# Antibody Fv variants against the HopJ type III effector protein

The antibody covered a largely helical face of the bacterial HopJ type III effector protein, extending onto neighbouring loops and a little strand. This surface mixes small nonpolar patches with many acidic side chains and a few basic ones.

Target sequence: MAQVLLAQLAAGEARFSDVLAFIEAAYTHTPTAFKNGLQHNAATENQGSAKVFSFAQLQGLDQAQTLSLFAEHYASVLATPDATDHQNIRQFMLNGWDGIEFDGTALTAK

Starting Fv: VH: QVQLQESGPGLVKPSETLSLTCTVSGFSDSFYLDHWVRQAPGKGLEWLGVIYDNGFTDYNTPFTSRLTISVDTSKNQFSLKLSSVTAADTAVYYCARIELFWNHHWGQGTLVTVSS VL: EIVLTQSPDFQSVTPKEKVTITCRASQSVDSELHWYQQKPDQSPKLLIKHATELVSGIPSRFSGSGSGTDFTLTINSLEAEDAATYYCQQSYDLPWTFGQGTKLEIK

Predicted structure:
């Protein structure tokens, strides 16, 4: 499942909106709070990141593969190392999976 | 180039089922999703639901009990059925296909009037 | 559900003026915010995707800005043909939602 999406991202053939649509095609999302290093996300916040991290965890993706799912947003973070936007990407770059803690189940298979 | 055309009855009686078909012509790349949007006269746009290329669906909350979106790949068509209609379901119905990079293709829309 | 609130609901404008339409989301949608133009009796037409990306074939007088919760569509030097209703739409989370619309009329 994830390998096709990762290949499309590597080829420049997908955007973050495509990643979200791909995840939603296979999973039902439940808004879920989660911690990511120093970033605390309520169930009403950053749910695109919740989908990506939960999907990547279910698919067994490593840190680099997971970061690539953020598509152009990851590229933007890399181009702006001193900025403070996209904290979920920046925190995950620093801490990887060790910093991720969900308060519940964000994705349930369809 | 992908082109979409809605077809179906323009008049439906209350309590019956509204049924529309979207015929897709032209080439689609790899991943796409098909969705329906409607617009009541003088009102804004309302998203109804989506069918993914794997056949799964998602519906907007008010429609989960009444709406069915399906696909017939042999005819290059996808369809909408909305059961138990009332006058509030009178609207222009649009079908659309979204390809990678948020590339949209819209049908021209078809008015469906719910009236006795 | 993510609510999108546009401002203003209606604006009467003079050709050649700069027009700004805003869209505020009830929670962050990152850059998954798109702008559509709809003329009477026509289907919606995508102008801007992913908050800032101008769609091929759309005049360069249209631009989008913003991320997170606050977004702006700008028409630099309005043309008469730009009289239409404009909608923002988010694709960040289901259900996808539209703003209530902003109607522009030419004086």
């Amino acid at each position: 499942m994830a390998q096709v999406l990762l290949a499309q991202l590597a080829a420049g053939e997908a955007r973050f909106s495509d990643v979200l649509a791909f995840i939603e095609a296979a999973y039902t999302h439940t808004p879920t709070a989660f911690k990511n290093g120093l970033q605390h996300n309520a169930a009403t916040e950053n749910q695109g990141s919740a989908k990506v991290f939960s999907f990547a965890q279910l698919q067994g993706l490593d840190q680099a593969q997971t970061l690539s799912l953020f598509a152009e947003h990851y590229a933007s973070v890399l181009a702006t190392p001193d900025a403070t936007d996209h904290q979920n990407i920046r925190q995950f770059m620093l801490n990887g999976w060790d910093g991720i803690e969900f308060d519940g189940t964000a994705l349930t298979a369809k | 180039q992908v082109q979409l055309q809605e077809s179906g009855p323009g008049l439906v009686k209350p309590s019956e089922t509204l049924s529309l078909t979207c015929t897709v012509s032209g080439f689609s790349d790899s991943f796409y999703l098909d969705h329906w949007v409607r617009q009541a006269p003088g009102k804004g746009l309302e998203w109804l639901g989506v069918i993914y290329d794997n056949g799964f669906t998602d519906y907007n909350t008010p429609f989960t009990s009444r709406l069915t979106i399906s696909v017939d790949t042999s005819k290059n068509q996808f369809s909408l059925k909305l059961s138990s209609v009332t006058a509030a379901d009178t609207a222009v119905y649009y079908c659309a296909r979204i390809e990678l990079f948020w590339n949209h293709h819209w049908g021209q829309g078809t008015l469906v009037t719910v009236s006795s | 559900e993510i609510v999108l609130t546009q401002s203003p609901d209606f604006q009467s404008v003079t050709p050649k003026e700069k027009v700004t339409i805003t869209c505020r989301a009830s929670q962050s949608v990152d850059s998954e915010l798109h702008w559509y133009q709809q003329k009477p009796d026509q289907s919606p037409k995508l102008l801007i995707k992913h908050a800032t990306e101008l769609v091929s074939g759309i005049p360069s007088r249209f631009s989008g800005s913003g991320s997170g919760t606050d977004f702006t569509l700008t028409i630099n030097s309005l043309e008469a043909e730009d009289a239409a209703t404009y909608y923002c739409q988010q694709s960040y989370d289901l259900p996808w939602t539209f703003g209530q619309g902003t109607k522009l009329e030419i004086k």

The structures and the changes in binding described here were all computed, and none was measured. H: and L: mark the antibody's heavy and light chains, and residues without a prefix belong to the target. Numbering runs sequentially along each chain.

## L:glutamate 53 to aspartate

With L:glutamate 53 changed to aspartate, predicted affinity fell sharply. L:Glu53, in CDR-L2, had formed a salt bridge with Arg15, and the candidate could not be placed reliably on the target. Aspartate keeps the charge but is one methylene shorter, so reach may have been the problem.

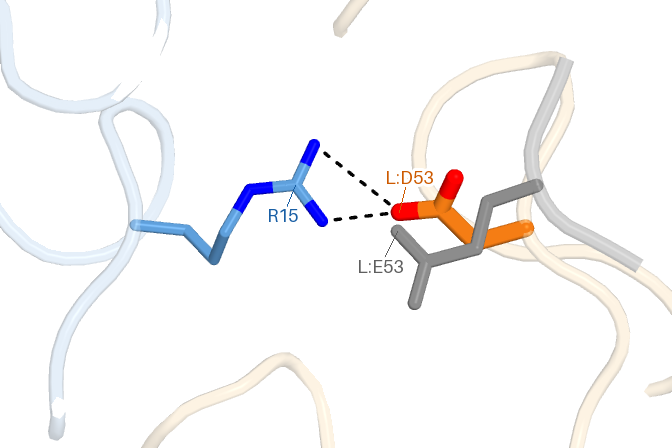
L:glutamate 53 to aspartate beside Arg15, with the old side chain gray, the new one orange and the target blue. Only one of the repeated predictions is pictured each time, with dashes for its possible hydrogen bonds; only those that persist from model to model count as bonds in the text.

## H:aspartate 58 to serine

The sequence carrying H:aspartate 58 to serine was predicted to bind far more loosely. H:Asp58 in CDR-H2 had paired with Lys110. No dependable model of the new complex emerged, but a neutral serine cannot make that salt bridge, which probably accounted for the loss.

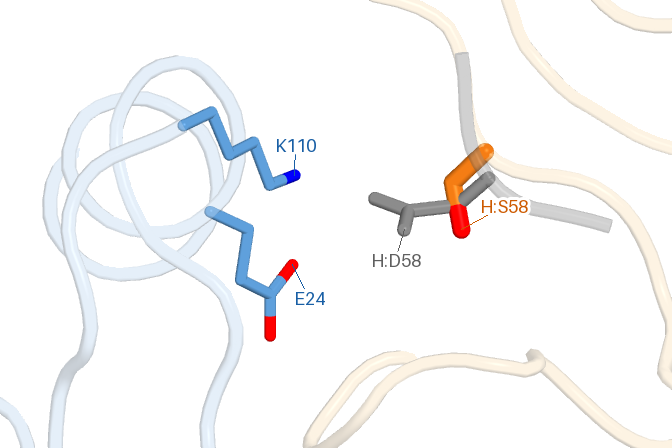
H:aspartate 58 to serine, with Glu24 and Lys110.

## H:leucine 100 to aspartate

Changing H:leucine 100 to aspartate would, by prediction, severely compromise binding. This CDR-H3 leucine had rested against Asp18. The candidate's position was uncertain, although a carboxylate placed beside another would be expected to repel it.

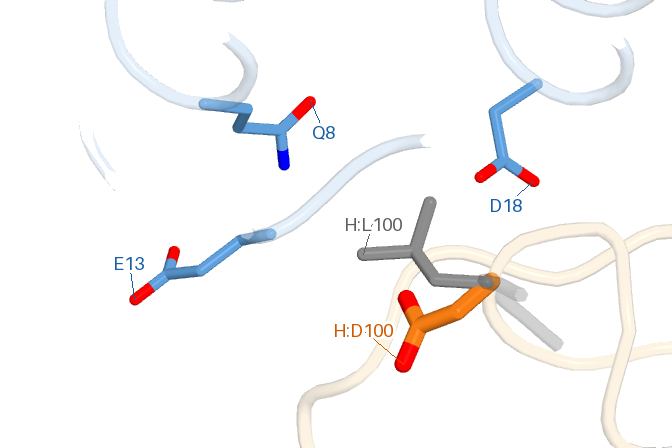
H:leucine 100 to aspartate, overlaid on the earlier design's pose, with Gln8, Glu13 and Asp18.

## L:aspartate 30 to methionine

As a result of mutating L:aspartate 30 to methionine, computed affinity increased greatly. The CDR-L1 aspartate had only grazed Phe16, whereas methionine lay against both Phe16 and His73. A longer, flexible, nonpolar side chain plausibly suited those rings better than a short charged one. This candidate became the best design so far.

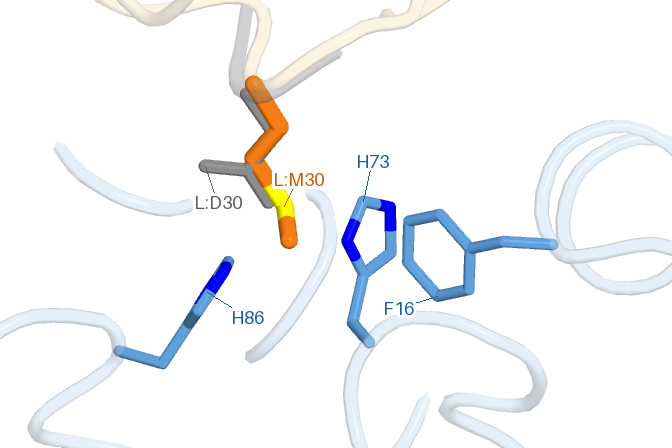
L:aspartate 30 to methionine, with Phe16, His73 and His86.

## H:phenylalanine 31 to leucine, H:tyrosine 52 to lysine and L:glutamate 32 to serine

Judged against the best design so far, these three mutations together gave much weaker predicted binding. H:Phe31 had covered Ala21, Phe22 and Ala25, H:Tyr52 had met Glu24 and Ala25, and L:Glu32 had leaned on Phe16 and Ser17. The new interface could not be modelled with confidence. Lost packing along the helices was a reasonable suspect, but no single mutation could be blamed.

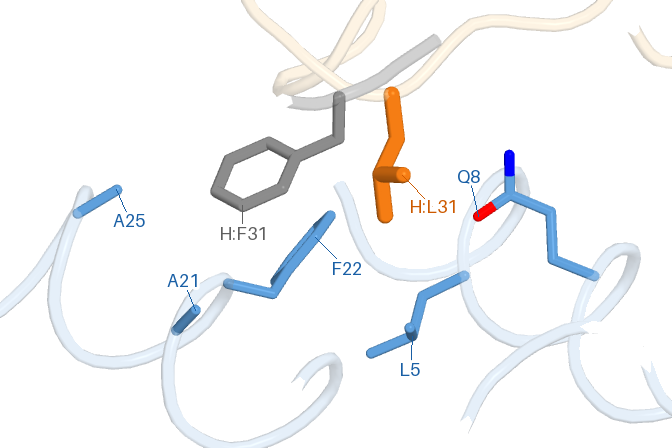
H:phenylalanine 31 to leucine, with Leu5, Gln8, Ala21, Phe22 and Ala25.

## L:tyrosine 92 to isoleucine

With L:tyrosine 92 changed to isoleucine, modelled affinity rose. The CDR-L3 tyrosine had lain over Gln47 and Gly48 and hydrogen-bonded to their backbone. Isoleucine gave up those bonds but kept the Gly48 contact and its own backbone bond to Lys51. It also reached Leu20, as did L:Glu32. A compact aliphatic group may have fitted this spot better, and the mutation was carried forward.

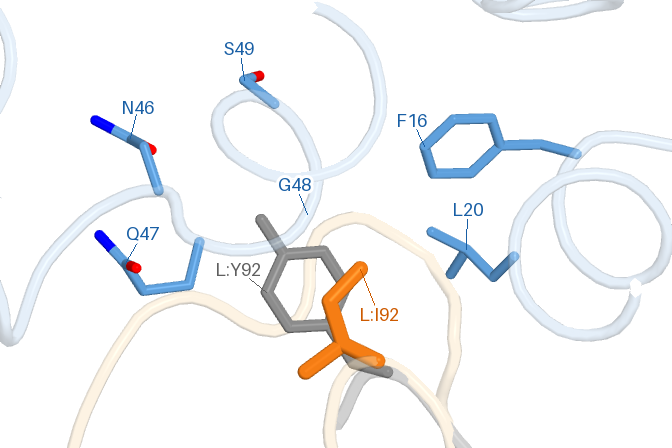
L:tyrosine 92 to isoleucine, with Phe16, Leu20, Gln47 and Gly48.

## H:phenylalanine 101 to serine

The sequence containing H:phenylalanine 101 to serine was predicted to bind about as tightly as before, and was not kept. The ring's contacts with Glu13, Ala14 and Arg15 disappeared, while the backbone hydrogen bond to Asp18 survived. Elsewhere, L:His50 gained a bond to Arg15 and L:Asp93 lost one to His29. The main chain seemed to matter more than the ring at this CDR-H3 position.

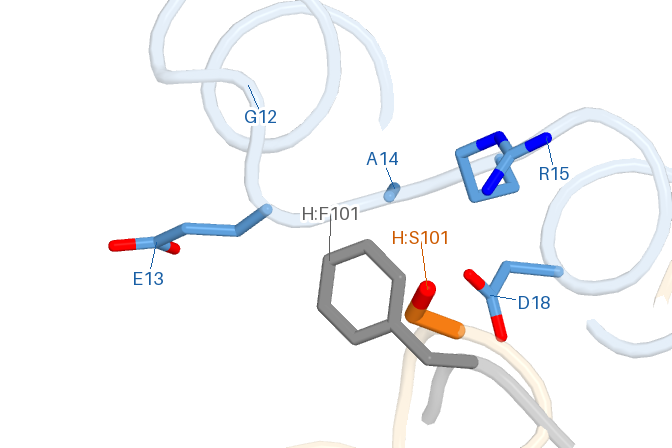
H:phenylalanine 101 to serine, with Gly12 through Arg15 and Asp18.

## L:histidine 50 to aspartate

Mutating L:histidine 50 to aspartate was expected to impair binding. The CDR-L2 histidine had rested on Arg15 and hydrogen-bonded to Ser17. Aspartate made a salt bridge with Arg15 instead, but sat close to Glu72. That repulsion and the lost histidine contacts apparently outweighed both the bridge and the new Ser17 contacts made by H:Trp102 and L:Glu32.

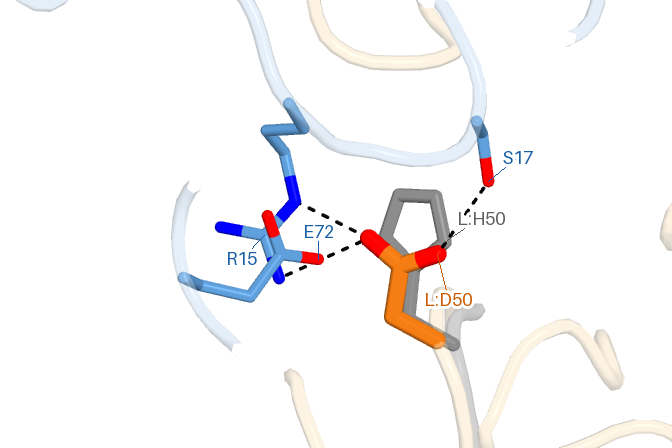
L:histidine 50 to aspartate, with Arg15, Ser17 and Glu72.

## L:glutamate 32 to glycine

On mutation of L:glutamate 32 to glycine, predicted affinity dropped steeply. Despite lying near Glu72, this CDR-L1 glutamate had fitted against Phe16, Ser17 and Leu20. The candidate had no trustworthy bound structure. Removing the side chain, and perhaps loosening the loop, probably cost more than relief from repulsion could repay.

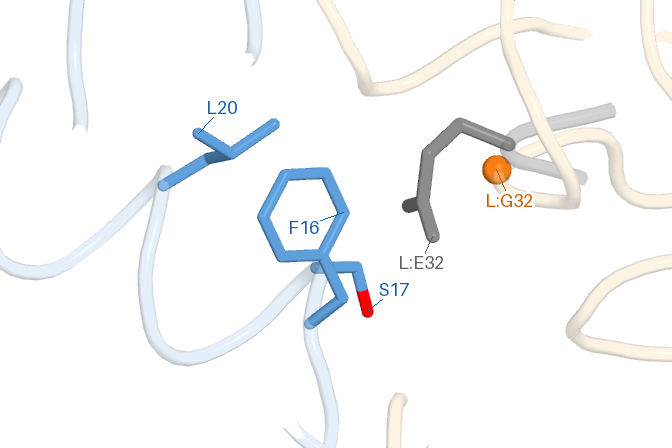
L:glutamate 32 to glycine, with Phe16, Ser17 and Leu20.

## H:phenylalanine 31 to valine, H:phenylalanine 56 to glutamate and L:isoleucine 92 to phenylalanine

Relative to the best design so far, this combination greatly diminished computed binding. H:Phe31 had contacted Ala21 and Ala25, H:Phe56 had lain along Lys110, and L:Ile92 had sat against Leu20 and Gly48. How the candidate would dock was unclear, and the three effects could not be separated. Both combinations that removed the H:Phe31 ring had fared badly, which was suggestive but no more.

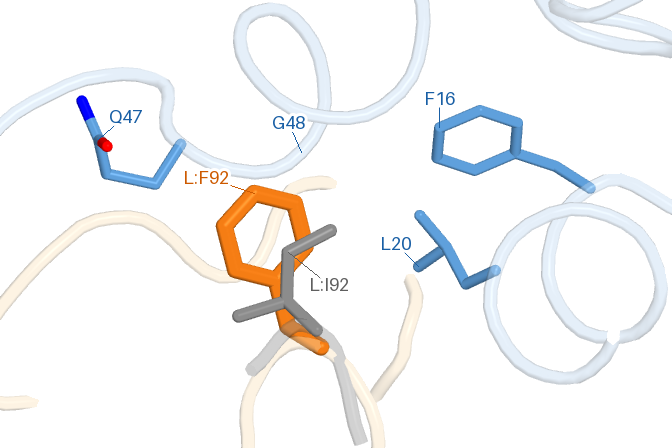
L:isoleucine 92 to phenylalanine, with Phe16, Leu20, Gln47 and Gly48.

## H:phenylalanine 101 to glycine

With H:phenylalanine 101 changed to glycine, predicted affinity held roughly steady. The backbone bond to Asp18 again persisted, and neighbouring H:Leu100 picked up Gln8, Glu13 and Ala14, while L:Asp93 lost its bond to His29. As with serine, the ring appeared dispensable, but there was no clear gain and phenylalanine stayed.

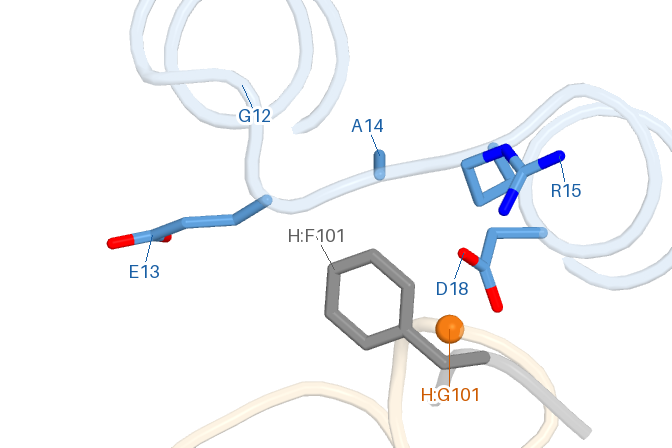
H:phenylalanine 101 to glycine, with Gly12 through Arg15 and Asp18.

## H:asparagine 54 to tyrosine

The candidate with H:asparagine 54 to tyrosine was modelled as binding far more loosely. The CDR-H2 asparagine had hydrogen-bonded to the backbone of Ala25, whereas tyrosine merely brushed Met1 and Ala25. The bulky ring seemingly sacrificed a well-placed polar contact without finding a surface to cover.

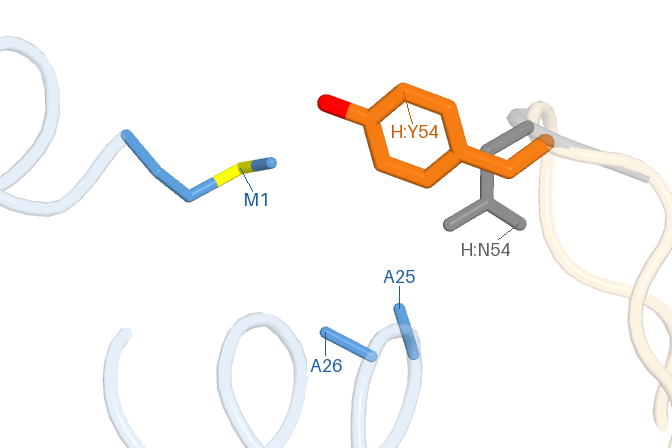
H:asparagine 54 to tyrosine, with Met1, Ala25 and Ala26.

## H:aspartate 58 to glutamate, L:methionine 30 to proline and L:aspartate 93 to asparagine

Made together, these mutations were expected to damage binding badly. They altered the H:Asp58 salt bridge to Lys110, the L:Met30 contacts with Phe16 and His73, and L:Asp93, which had paired with Lys51 and hydrogen-bonded to His29. No reliable complex was obtained. Changed reach, a constrained loop or the missing charge could each have contributed.

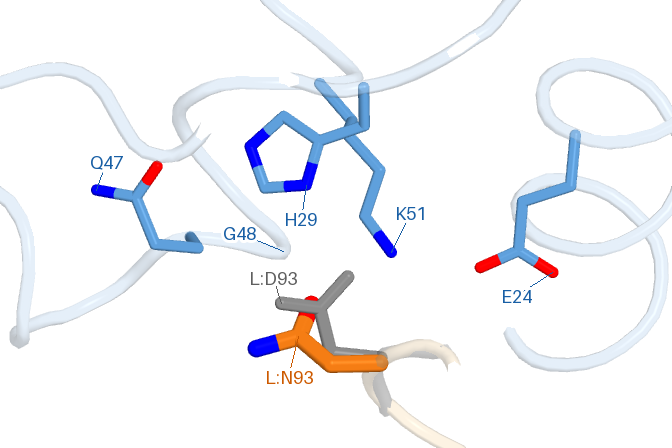
L:aspartate 93 to asparagine, overlaid on the earlier design's pose, with Glu24, His29 and Lys51.

## H:phenylalanine 56 to serine, H:phenylalanine 101 to serine and H:tryptophan 102 to phenylalanine

After these three mutations, computed affinity was about the same, and none was kept. H:Ser56 exchanged the Lys110 contact for a hydrogen bond to the Ala25 backbone. H:Ser101 retained its backbone bond to Asp18 and added a bond to the Glu13 backbone, and H:Phe102 skimmed Ser17 and Asp18 as lightly as tryptophan had. New contacts from H:Leu33 to Ala21, H:Thr57 to Lys110 and L:His50 to Arg15 may have helped offset the lost aromatic surface.

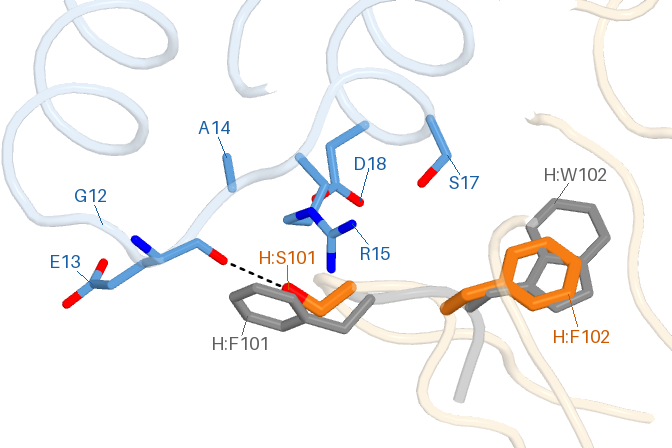
H:phenylalanine 101 to serine and H:tryptophan 102 to phenylalanine, with Gly12 through Arg15, Ser17 and Asp18.

## H:phenylalanine 56 to glutamate, L:glutamine 27 to threonine and L:histidine 50 to tyrosine

Compared with the best design so far, this set improved predicted binding, and all three mutations were carried forward. H:Glu56 still lay against Lys110, now with a complementary charge, and the H:Thr57 backbone bonded to that lysine. L:Thr27 hydrogen-bonded to the backbone of Thr44, a residue the glutamine had simply rested on. L:Tyr50 kept the Arg15 contact and Ser17 bond while also packing against Ser17.

Meanwhile L:Glu32 lost Leu20, and L:Asp93 lost both its His29 bond and its unfavourable proximity to Glu24. The gain could not be assigned to any one mutation.

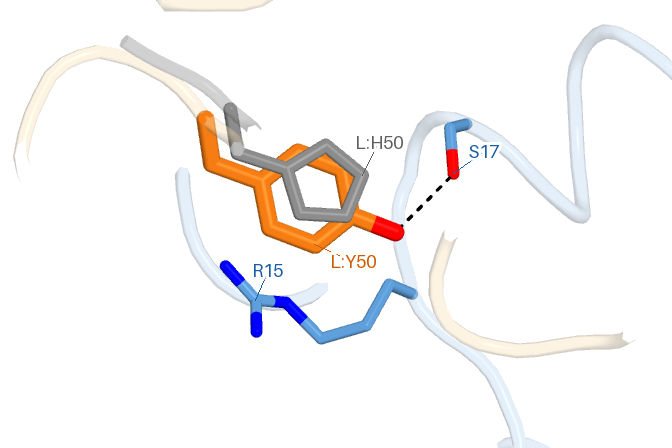
L:histidine 50 to tyrosine, with Arg15 and Ser17.

## L:serine 31 to aspartate

With L:serine 31 changed to aspartate, predicted affinity fell a long way. The CDR-L1 serine had scarcely reached His73. Aspartate pressed against that histidine and hydrogen-bonded to it, while L:Glu32 gained a bond to the Ser17 backbone and L:Ile92 a contact with Leu20. However, the new carboxylate sat near Glu72, and repulsion probably overwhelmed those additions.

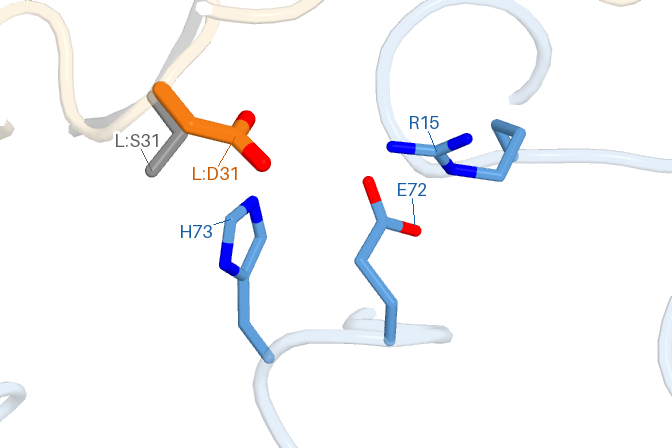
L:serine 31 to aspartate, with Arg15, Glu72 and His73.

## The resulting design

The best design overall combined L:Met30 and L:Ile92 with H:Glu56, L:Thr27 and L:Tyr50. It was predicted to bind far better than the starting Fv, with a confidently modelled interface.

Final Fv: VH: QVQLQESGPGLVKPSETLSLTCTVSGFSDSFYLDHWVRQAPGKGLEWLGVIYDNGETDYNTPFTSRLTISVDTSKNQFSLKLSSVTAADTAVYYCARIELFWNHHWGQGTLVTVSS VL: EIVLTQSPDFQSVTPKEKVTITCRASTSVMSELHWYQQKPDQSPKLLIKYATELVSGIPSRFSGSGSGTDFTLTINSLEAEDAATYYCQQSIDLPWTFGQGTKLEIK

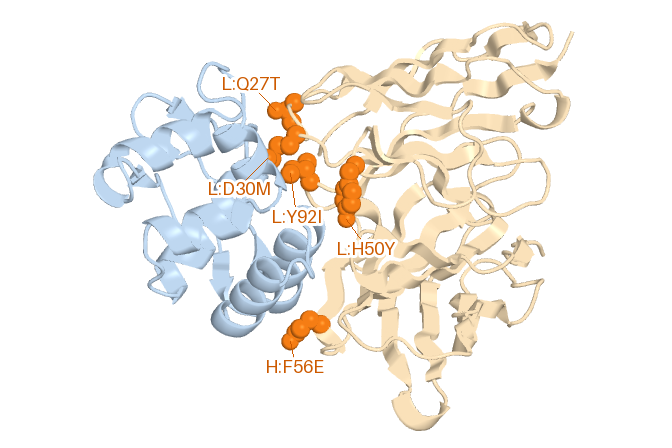
The whole final complex, with the target pale blue, the antibody pale orange and side chains that differ from the start as orange spheres.

The predictions favoured acidic partners for the target's basic residues: L:Glu53 for Arg15, H:Asp58 for Lys110 and, though never tested alone, L:Asp93 for Lys51. They preferred nonpolar side chains at L:Met30, against Phe16 and His73, and at L:Ile92, beside Gly48. They also favoured keeping the L:Glu32 side chain over Phe16 and Ser17, and the small hydrogen-bonding H:Asn54 at Ala25. Support for the rings of H:Phe31, H:Tyr52 and L:Tyr50 came only from combined mutations, while H:Phe101 could shrink with its backbone still holding Asp18.

The changes to avoid, on these predictions, were shortening or neutralising the salt-bridging side chains and adding carboxylates near Asp18 or Glu72. Beside Glu72, even a new salt bridge or hydrogen bond did not appear to pay for the extra negative charge.